# Minibinder edits against WD repeat-containing protein 91

The target is WD repeat-containing protein 91 from Eucarida: MDGGVVNSCFMNHNGGLLVCGCNDGSVRIIDLRRPDVVASWPAHQGEVFTVRLSPQENNIYTIGSDNRFACWSMAQTGAHVMDQVLHERAAGPFLVGVGGASGGSGGRSVLLRPYGPLFALHQDGEHLLTCSPTGPIIYKVGDSGLEQVMAVGSSKTSVMTVDWCHTLQCGTSVAAALDGSVSVATLMHQ

The starting binder is: GKIRIEFEPEPKIIGGFLQFNFKVKADDDDDDADAEDIARAARRLIREMPAYFEDEVKEYLER

The predicted pose of the binder on its target:
């Protein structure tokens, strides 16, 4: 296999395919039974940090260091479905501007590594819990993009990883932020 | 490096969520934990703590 280092991977339900997000911005699909790379395409400008399959396995969801969410087709392998910018800052929660770069060609942003996955998919396949500079956000996946449904609390520093655990009826979210804050939150019943 | 976990004793209600808060810090008083140590601790907390808090969440919601 050629290409960049794998940042995130996700196995399909039957265990035959591994979908990988790479630090060179590509998404690759590996047939584990051959094994062989059966598809590869450029997905993001920068690194692909997190990749997941929709529960029906018809879509691939990605978040990259370019602060974009993107959806790709599994059926038409790698075909672009949609993308959008997730946050107000152009670089997202994972880039910090660094003045005085050693190089004289101007400063470079320092890419902070996520602490883990940048989004978690709800079991219903219609909602995502995502990282953001100001706290976790729940989006609903719509036909033409993501619709923000609610903010889960707030954070003084960027959220660096999230998870969604479904041991309670509505699920419990967990988020870790850059300053070491960790929150565990569940939706209160009405 | 070594880390410790500080825990806020009272949960908060924020935007319709019941939220428990923790702070991951370096174990040494004068040292900051580096990003890798924080990431490892956070990933562990994310995997383990929701199950640990399941009973406490249910009890609080029944008040």
């Amino acid at each position: 296999m050629d290409g960049g280092v794998v940042n995130s991977c996700f196995m399909n339900h039957n265990g035959g395919l591994l979908v990988c997000g790479c630090n060179d911005g590509s998404v690759r699909i590996i047939d584990l039974r051959r094994p062989d790379v059966v598809a590869s395409w450029p997905a993001h400008q920068g690194e692909v940090f997190t990749v997941r399959l929709s529960p029906q396995e018809n879509n691939i969801y990605t978040i990259g260091s370019d602060n974009r969410f993107a959806c790709w087709s599994m059926a038409q392998t790698g075909a672009h479905v949609m993308d959008q910018v997730l946050h107000e800052r152009a670089a997202g929660p994972f880039l910090v501007g660094v003045g005085g770069a050693s190089g004289g060609s101007g400063g470079r942003s320092v890419l902070l590594r996520p602490y883990g996955p940048l989004f978690a998919l709800h079991q219903d396949g219609e909602h995502l819990l995502t990282c953001s500079p100001t706290g976790p956000i729940i989006y609903k996946v719509g036909d033409s993009g993501l619709e923000q449904v609610m903010a889960v609390g707030s954070s003084k520093t960027s959220v660096m990883t999230v998870d969604w655990c479904h041991t309670l009826q509505c699920g419990t979210s967990v988020a870790a932020a850059l300053d070491g804050s960790v929150s565990v939150a569940t939706l209160m019943h009405q | 490096g070594k880390i410790r976990i500080e825990f806020e004793p009272e949960p908060k209600i924020i935007g319709g969520f019941l939220q428990f808060n923790f702070k991951v810090k370096a174990d040494d008083d004068d040292d900051d934990a580096d990003a890798e140590d924080i990431a490892r601790a956070a990933r562990r907390l994310i995997r383990e703590m929701p199950a640990y808090f399941e009973d406490e969440v249910k009890e609080y919601l029944e008040r």

Every structure and outcome here comes from comparing computed models of the complex, and none is measured.

Round 1. The starting binder is the first template, the best design so far on which edits are made. P50V replaces a helix proline that rests on target Cys165 and Val174. The prediction is essentially no change from the template, which is kept. Val50 retains only Cys165, and binder Glu54 leaves target Leu168, so these losses appear to cost little here.

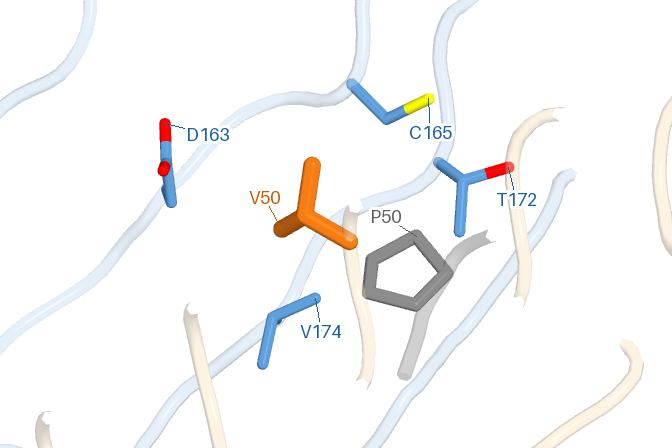
P50V beside target Asp163, Cys165, Thr172 and Val174, with the old side chain gray, the new one orange and target residues blue. Only one of the repeated predictions is pictured each time, with dashes for its possible hydrogen bonds; a bond that most other predictions lack is treated as absent in the text.

Round 2. L18N changes a leucine in the binder's third strand that shares a backbone hydrogen bond with target Thr186 and lies against Met188. In silico, the edit should lower affinity. Asn18 keeps both contacts, though others lapse along the strand and helix. A polar amide is probably a poorer partner for methionine than leucine is.

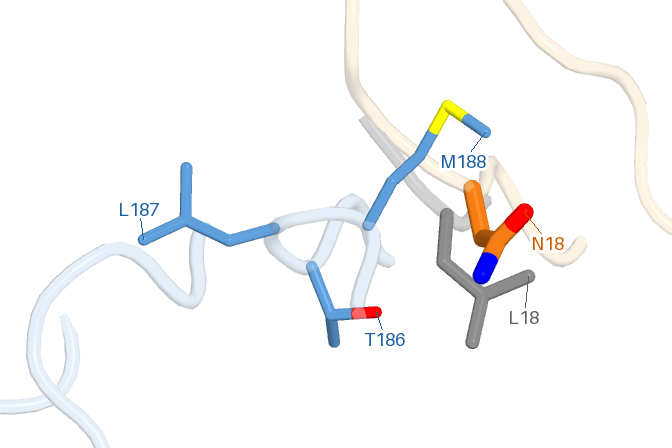
L18N with target Thr186, Leu187 and Met188.

Round 3. L45S shortens a helix leucine that touches target Val182. Predicted binding is down against the template. Ser45 has no lasting target contact, which suggests that serine is too small and polar to fill this hydrophobic space.

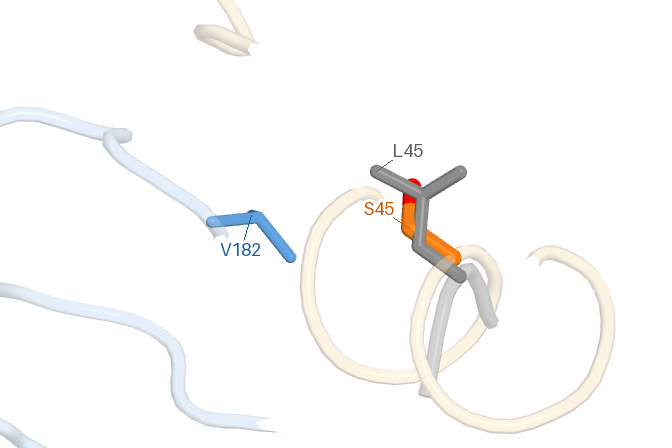
L45S with target Val182.

Round 4. K23R, I38Y and R43Q come together. Binder Lys23, on the third strand, forms a salt bridge with target Asp179 and bonds to its backbone. On the binder helix, Ile38 and Arg43 touch target Tyr115, with Arg43 also bonding to its backbone. Upon these edits, the complex is predicted to form less readily. The variant cannot be placed reliably, so contacts offer no explanation and no single edit takes the blame.

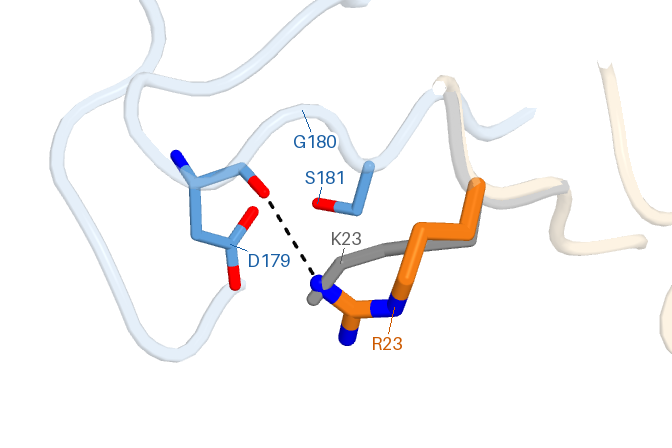
K23R with target Asp179, Gly180 and Ser181.

Round 5. K23Q, E54D and L61A alter the lysine paired with target Asp179 and two helix residues that touch target Leu168 and Met188, respectively. With these in place, the target is predicted to be engaged better, and the variant becomes the template. Gln23 hydrogen bonds to the backbone of target Asp179 and Gly180, Asp54 meets target Gln169, and Ala61 only grazes Met188. Binder Phe20 and Phe22 also settle onto target Val184. Closer seating of the strand may outweigh the lost salt bridge, but the edits' contributions cannot be separated.

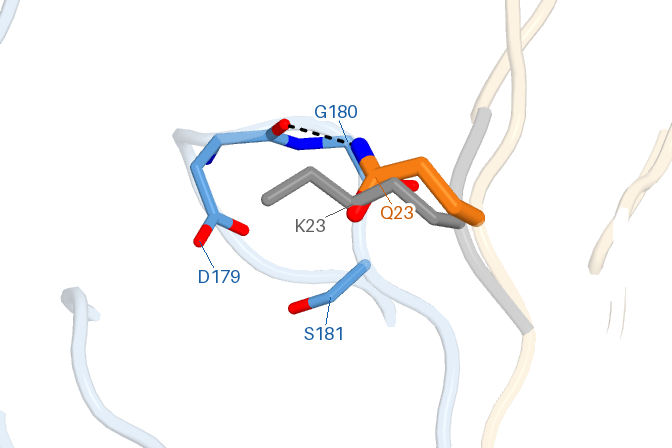
K23Q with target Asp179, Gly180 and Ser181.

Round 6. P50V is made on the new template, where Pro50 has no stable target contact. The computed result is a regression. Val50 reaches target Asp163, Cys165 and Val174, but the binder shifts: its Phe20 and Phe22 lose their packing against target Val184, and Gln23 its bond to target Gly180. The helix seems to gain contact at the strand's expense.

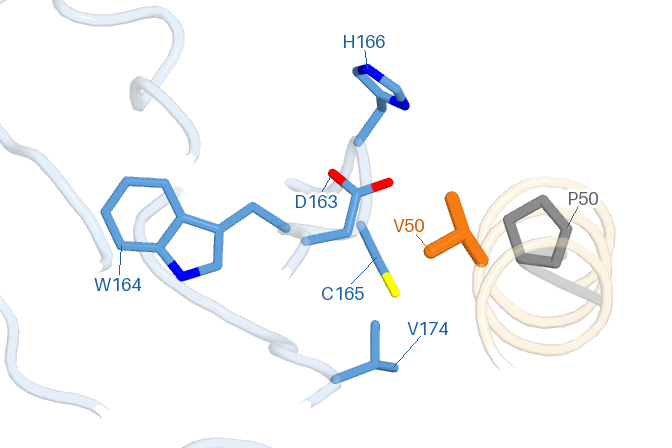
P50V near target Asp163, Cys165 and Val174, with the old binder laid onto the new pose.

Round 7. D54Q replaces the helix aspartate next to target Gln169 with a longer, neutral residue. In silico, this should weaken affinity. Gln54 touches target Leu168, and several contacts revert to their starting state, including loss of the bond from binder Gln23 to target Gly180. Aspartate's shortness or charge may help maintain the newer arrangement.

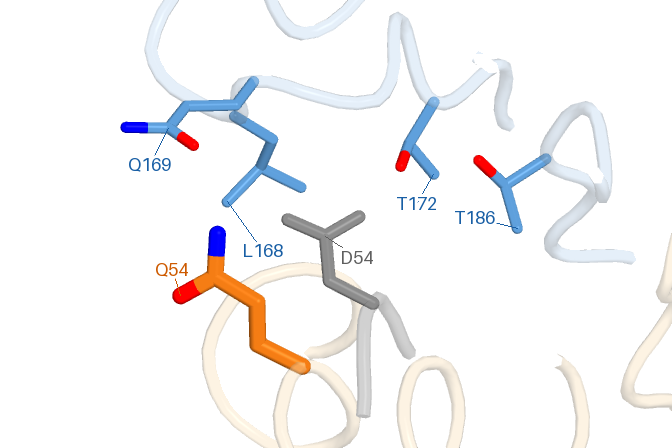
D54Q with target Leu168, Gln169, Thr172 and Thr186.

Round 8. F22Y, Y60F and A61F are combined. Binder Phe22 pairs with the backbone of target Val182 and lies against Val182 and Val184, while helix residues Tyr60 and Ala61 brush target Met188. Modelled binding falls relative to the template. Tyr22 keeps its contacts, Phe60 has no steady partner, and Phe61 leans on Met188, which binder Leu18 no longer touches. Competition for that methionine or a hydroxyl near the valines could be responsible, but neither is tested alone.

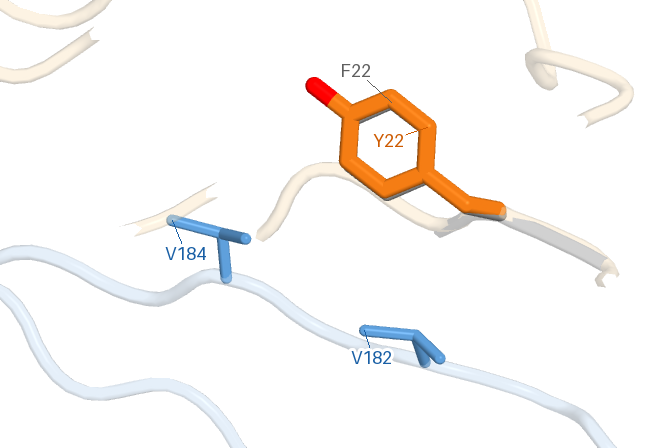
F22Y with target Val182 and Val184.

Round 9. L18R puts a charge at the strand position that pairs with target Thr186 and covers Met188. Upon this edit, the complex is expected to form less readily. Arg18 preserves both contacts, but binder Phe20, Ala42 and Asp54 lose packing. As with asparagine, the likely problem is a polar group at a site better suited to a hydrophobic one.

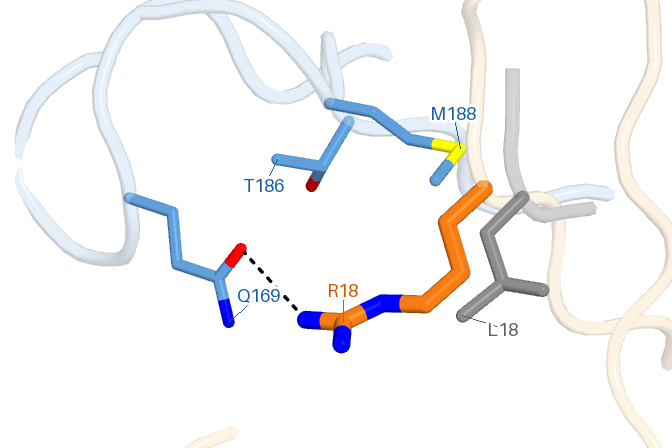
L18R with target Gln169, Thr186 and Met188.

Round 10. A42L, D54H and A61I all fall on the helix, where Ala42 sits against target Val174 and Val182, Asp54 meets target Gln169, and Ala61 skims target Met188. With these in place, predicted engagement is far worse than with the template. No dependable binding geometry emerges. Leucine might crowd the valines, but the cause cannot be assigned to one edit.

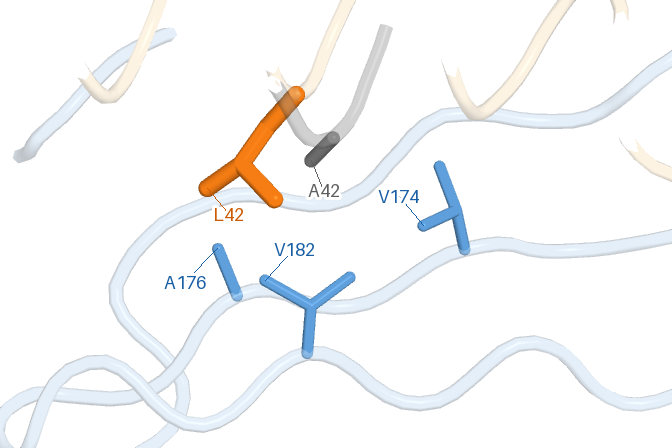
A42L near target Val174, Ala176 and Val182, with the variant laid onto the earlier design's pose.

Round 11. Q19L replaces a third-strand glutamine that touches target Ser183. The prediction is a large regression from the template. Leu19 instead meets target Val152 and Leu187 as the binder moves, and binder Gly16 trades its backbone bond with target Met188 for one with Gln190. Leucine may seek that hydrophobic patch and drag the strand out of register.

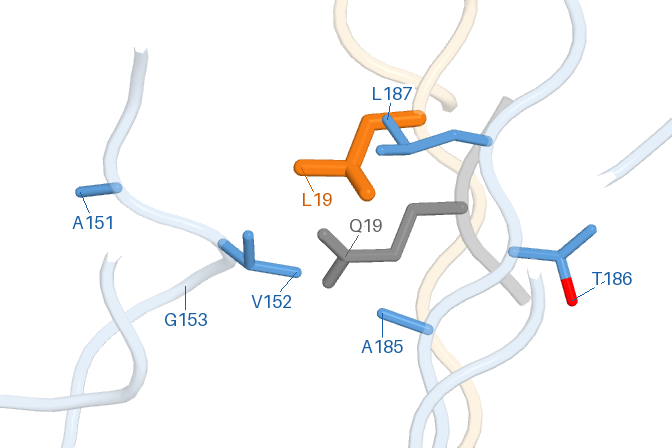
Q19L near target Val152, Ala185 and Leu187, with the old binder laid onto the new pose.

Round 12. V57A trims a helix valine lying against target Thr186 and Met188. In silico, the edit should raise affinity, and it joins the template. Ala57 keeps both partners, while binder Asp54 moves from target Gln169 to Cys170. The smaller side chain may let the helix sit more comfortably, though the contacts say little about why.

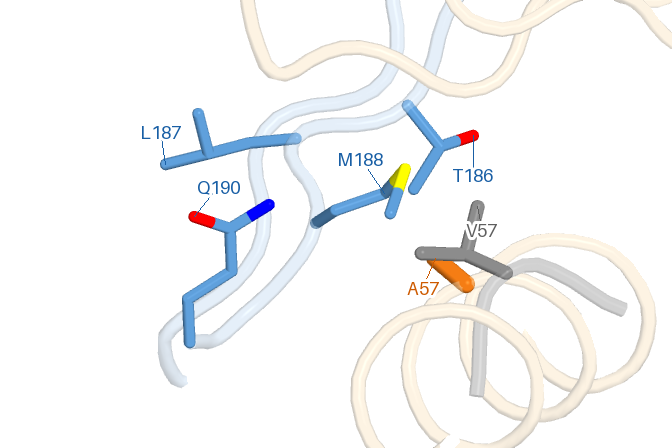
V57A with target Thr186, Leu187, Met188 and Gln190.

Round 13. P50V is applied with Pro50 now just brushing target Thr167. Computed binding is down against the template. Val50 contacts target Asp163 and Cys165 and the binder shifts, separating its Asn21 from target Ser183 and its Phe22 from target Val184. Valine was tolerated in the starting design, so proline probably matters for the seating adopted since round 5.

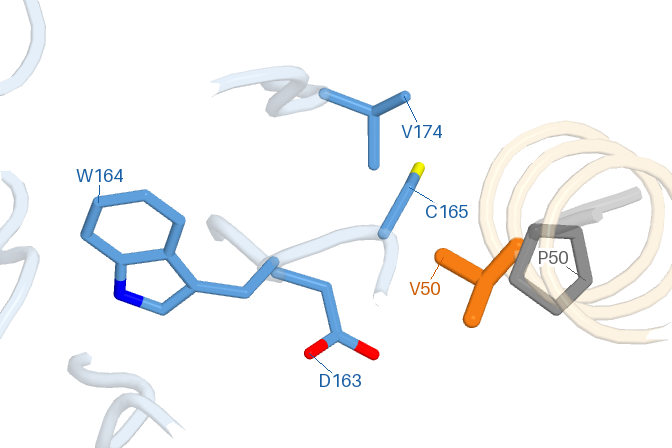
P50V near target Asp163, Trp164 and Cys165, with the old binder laid onto the new pose.

Round 14. N21K changes a strand asparagine hydrogen bonded to target Ser183. Upon this edit, the complex is predicted to form about as readily, and the template stays. Lys21 still touches the serine without the bond, which suggests that the bond is dispensable.

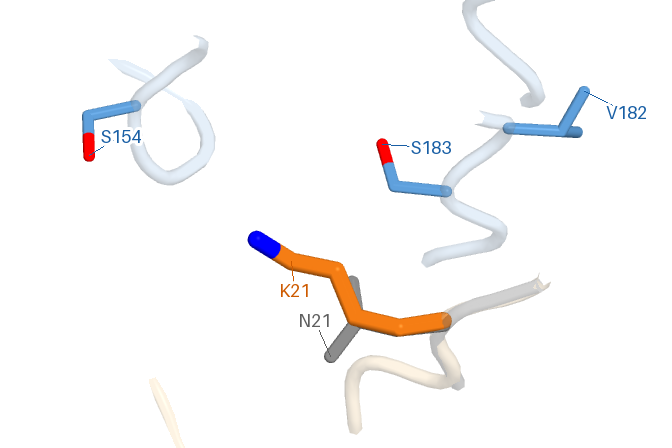
N21K with target Ser154, Val182 and Ser183.

Round 15. K58R swaps a helix lysine that has no persistent target contact in this template. With it in place, the target is expected to be engaged about as well, and the edit is not kept. Arg58 gains a hydrogen bond to target Gln169, perhaps worth little because water competes for both groups.

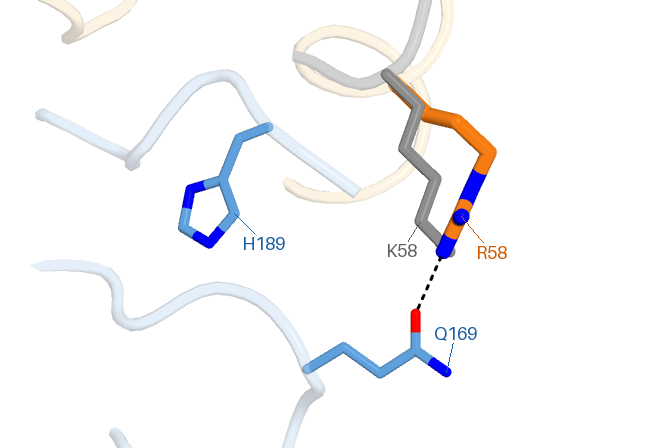
K58R with target Gln169 and His189.

Round 16. A42Q enlarges the helix alanine facing target Val174 and Val182. The modelled outcome is a step back from the template. Gln42 touches target Tyr115, Ala176, Gly180 and Val182 and bonds to the backbone of Ala177, Gly180 and Ser181. However, binder Asn21, Phe22 and Ala35 lose contacts, so making room for glutamine probably disturbs the surrounding fit.

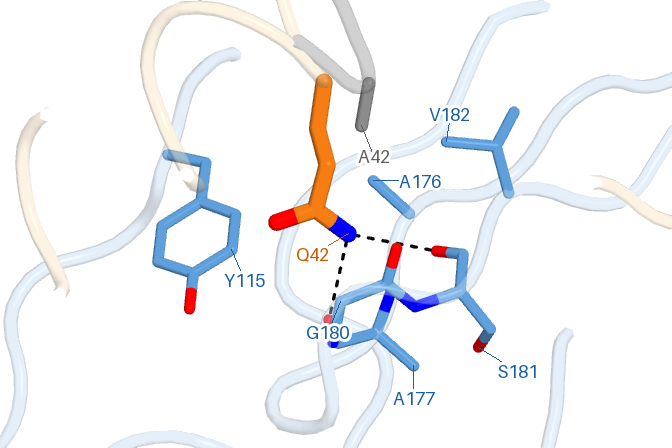
A42Q near target Tyr115, Ala177, Gly180 and Val182, with the old binder laid onto the new pose.

Round 17. F20H replaces a strand phenylalanine that both pairs with the backbone of target Val184 and rests against it. In silico, the edit should increase affinity, and it is carried forward. His20 keeps only the backbone bond, while binder Gln19 gains hydrogen bonds to target Ser183 and the Ser154 backbone. Some hydrophobic contact is lost elsewhere, so the benefit may be indirect, with the smaller ring letting its neighbour settle.

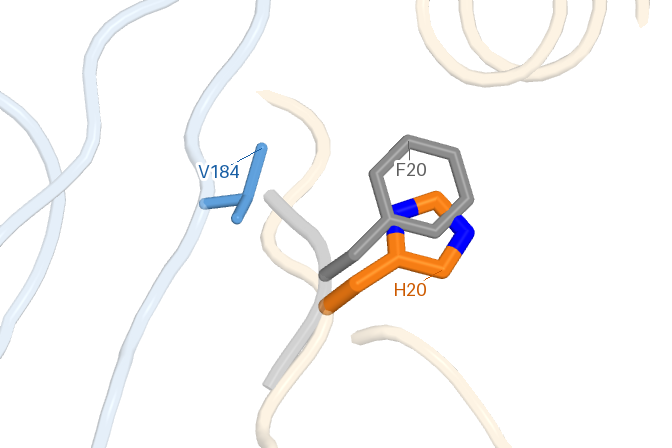
F20H with target Val184.

The best design carries F20H, K23Q, E54D, V57A and L61A. It has a confidently modelled interface and is predicted to bind far better than the start.

Its sequence is: GKIRIEFEPEPKIIGGFLQHNFQVKADDDDDDADAEDIARAARRLIREMPAYFDDEAKEYAER

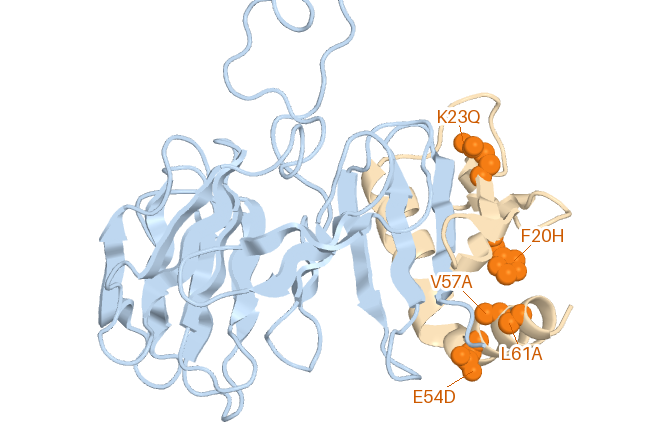
The whole final complex, with the target pale blue, the binder pale orange and side chains that differ from the start as orange spheres.

The predictions favor a binder that pairs edge to edge with a target strand, through backbone bonds from binder positions 16, 18, 20, 22 and 24 to target Met188, Thr186, Val184, Val182 and Gly180. Binder Phe17, never varied, covers the hydrophobic patch around target Met150, Val152 and Leu187, and binder Phe22 rests on target Val184. Along this binder strand, the models prefer hydrophobic leucine at 18, polar glutamine at 19 and histidine over phenylalanine at 20, while 21 accepts asparagine or lysine. Glutamine at 23 is supported only as part of a combined edit, as is alanine at helix position 61.

On the binder helix, Ala35 and Ala39 meet target Tyr115 and Ile46 lies against target Val174 and its neighbours, though none is varied. The predictions favor small side chains at 42 and 57, a large hydrophobic one at 45, aspartate at 54 and, in the later templates, proline at 50. They argue against polar residues at 18, leucine at 19, bulk at 42, and edits that add local contacts while unseating the paired strand.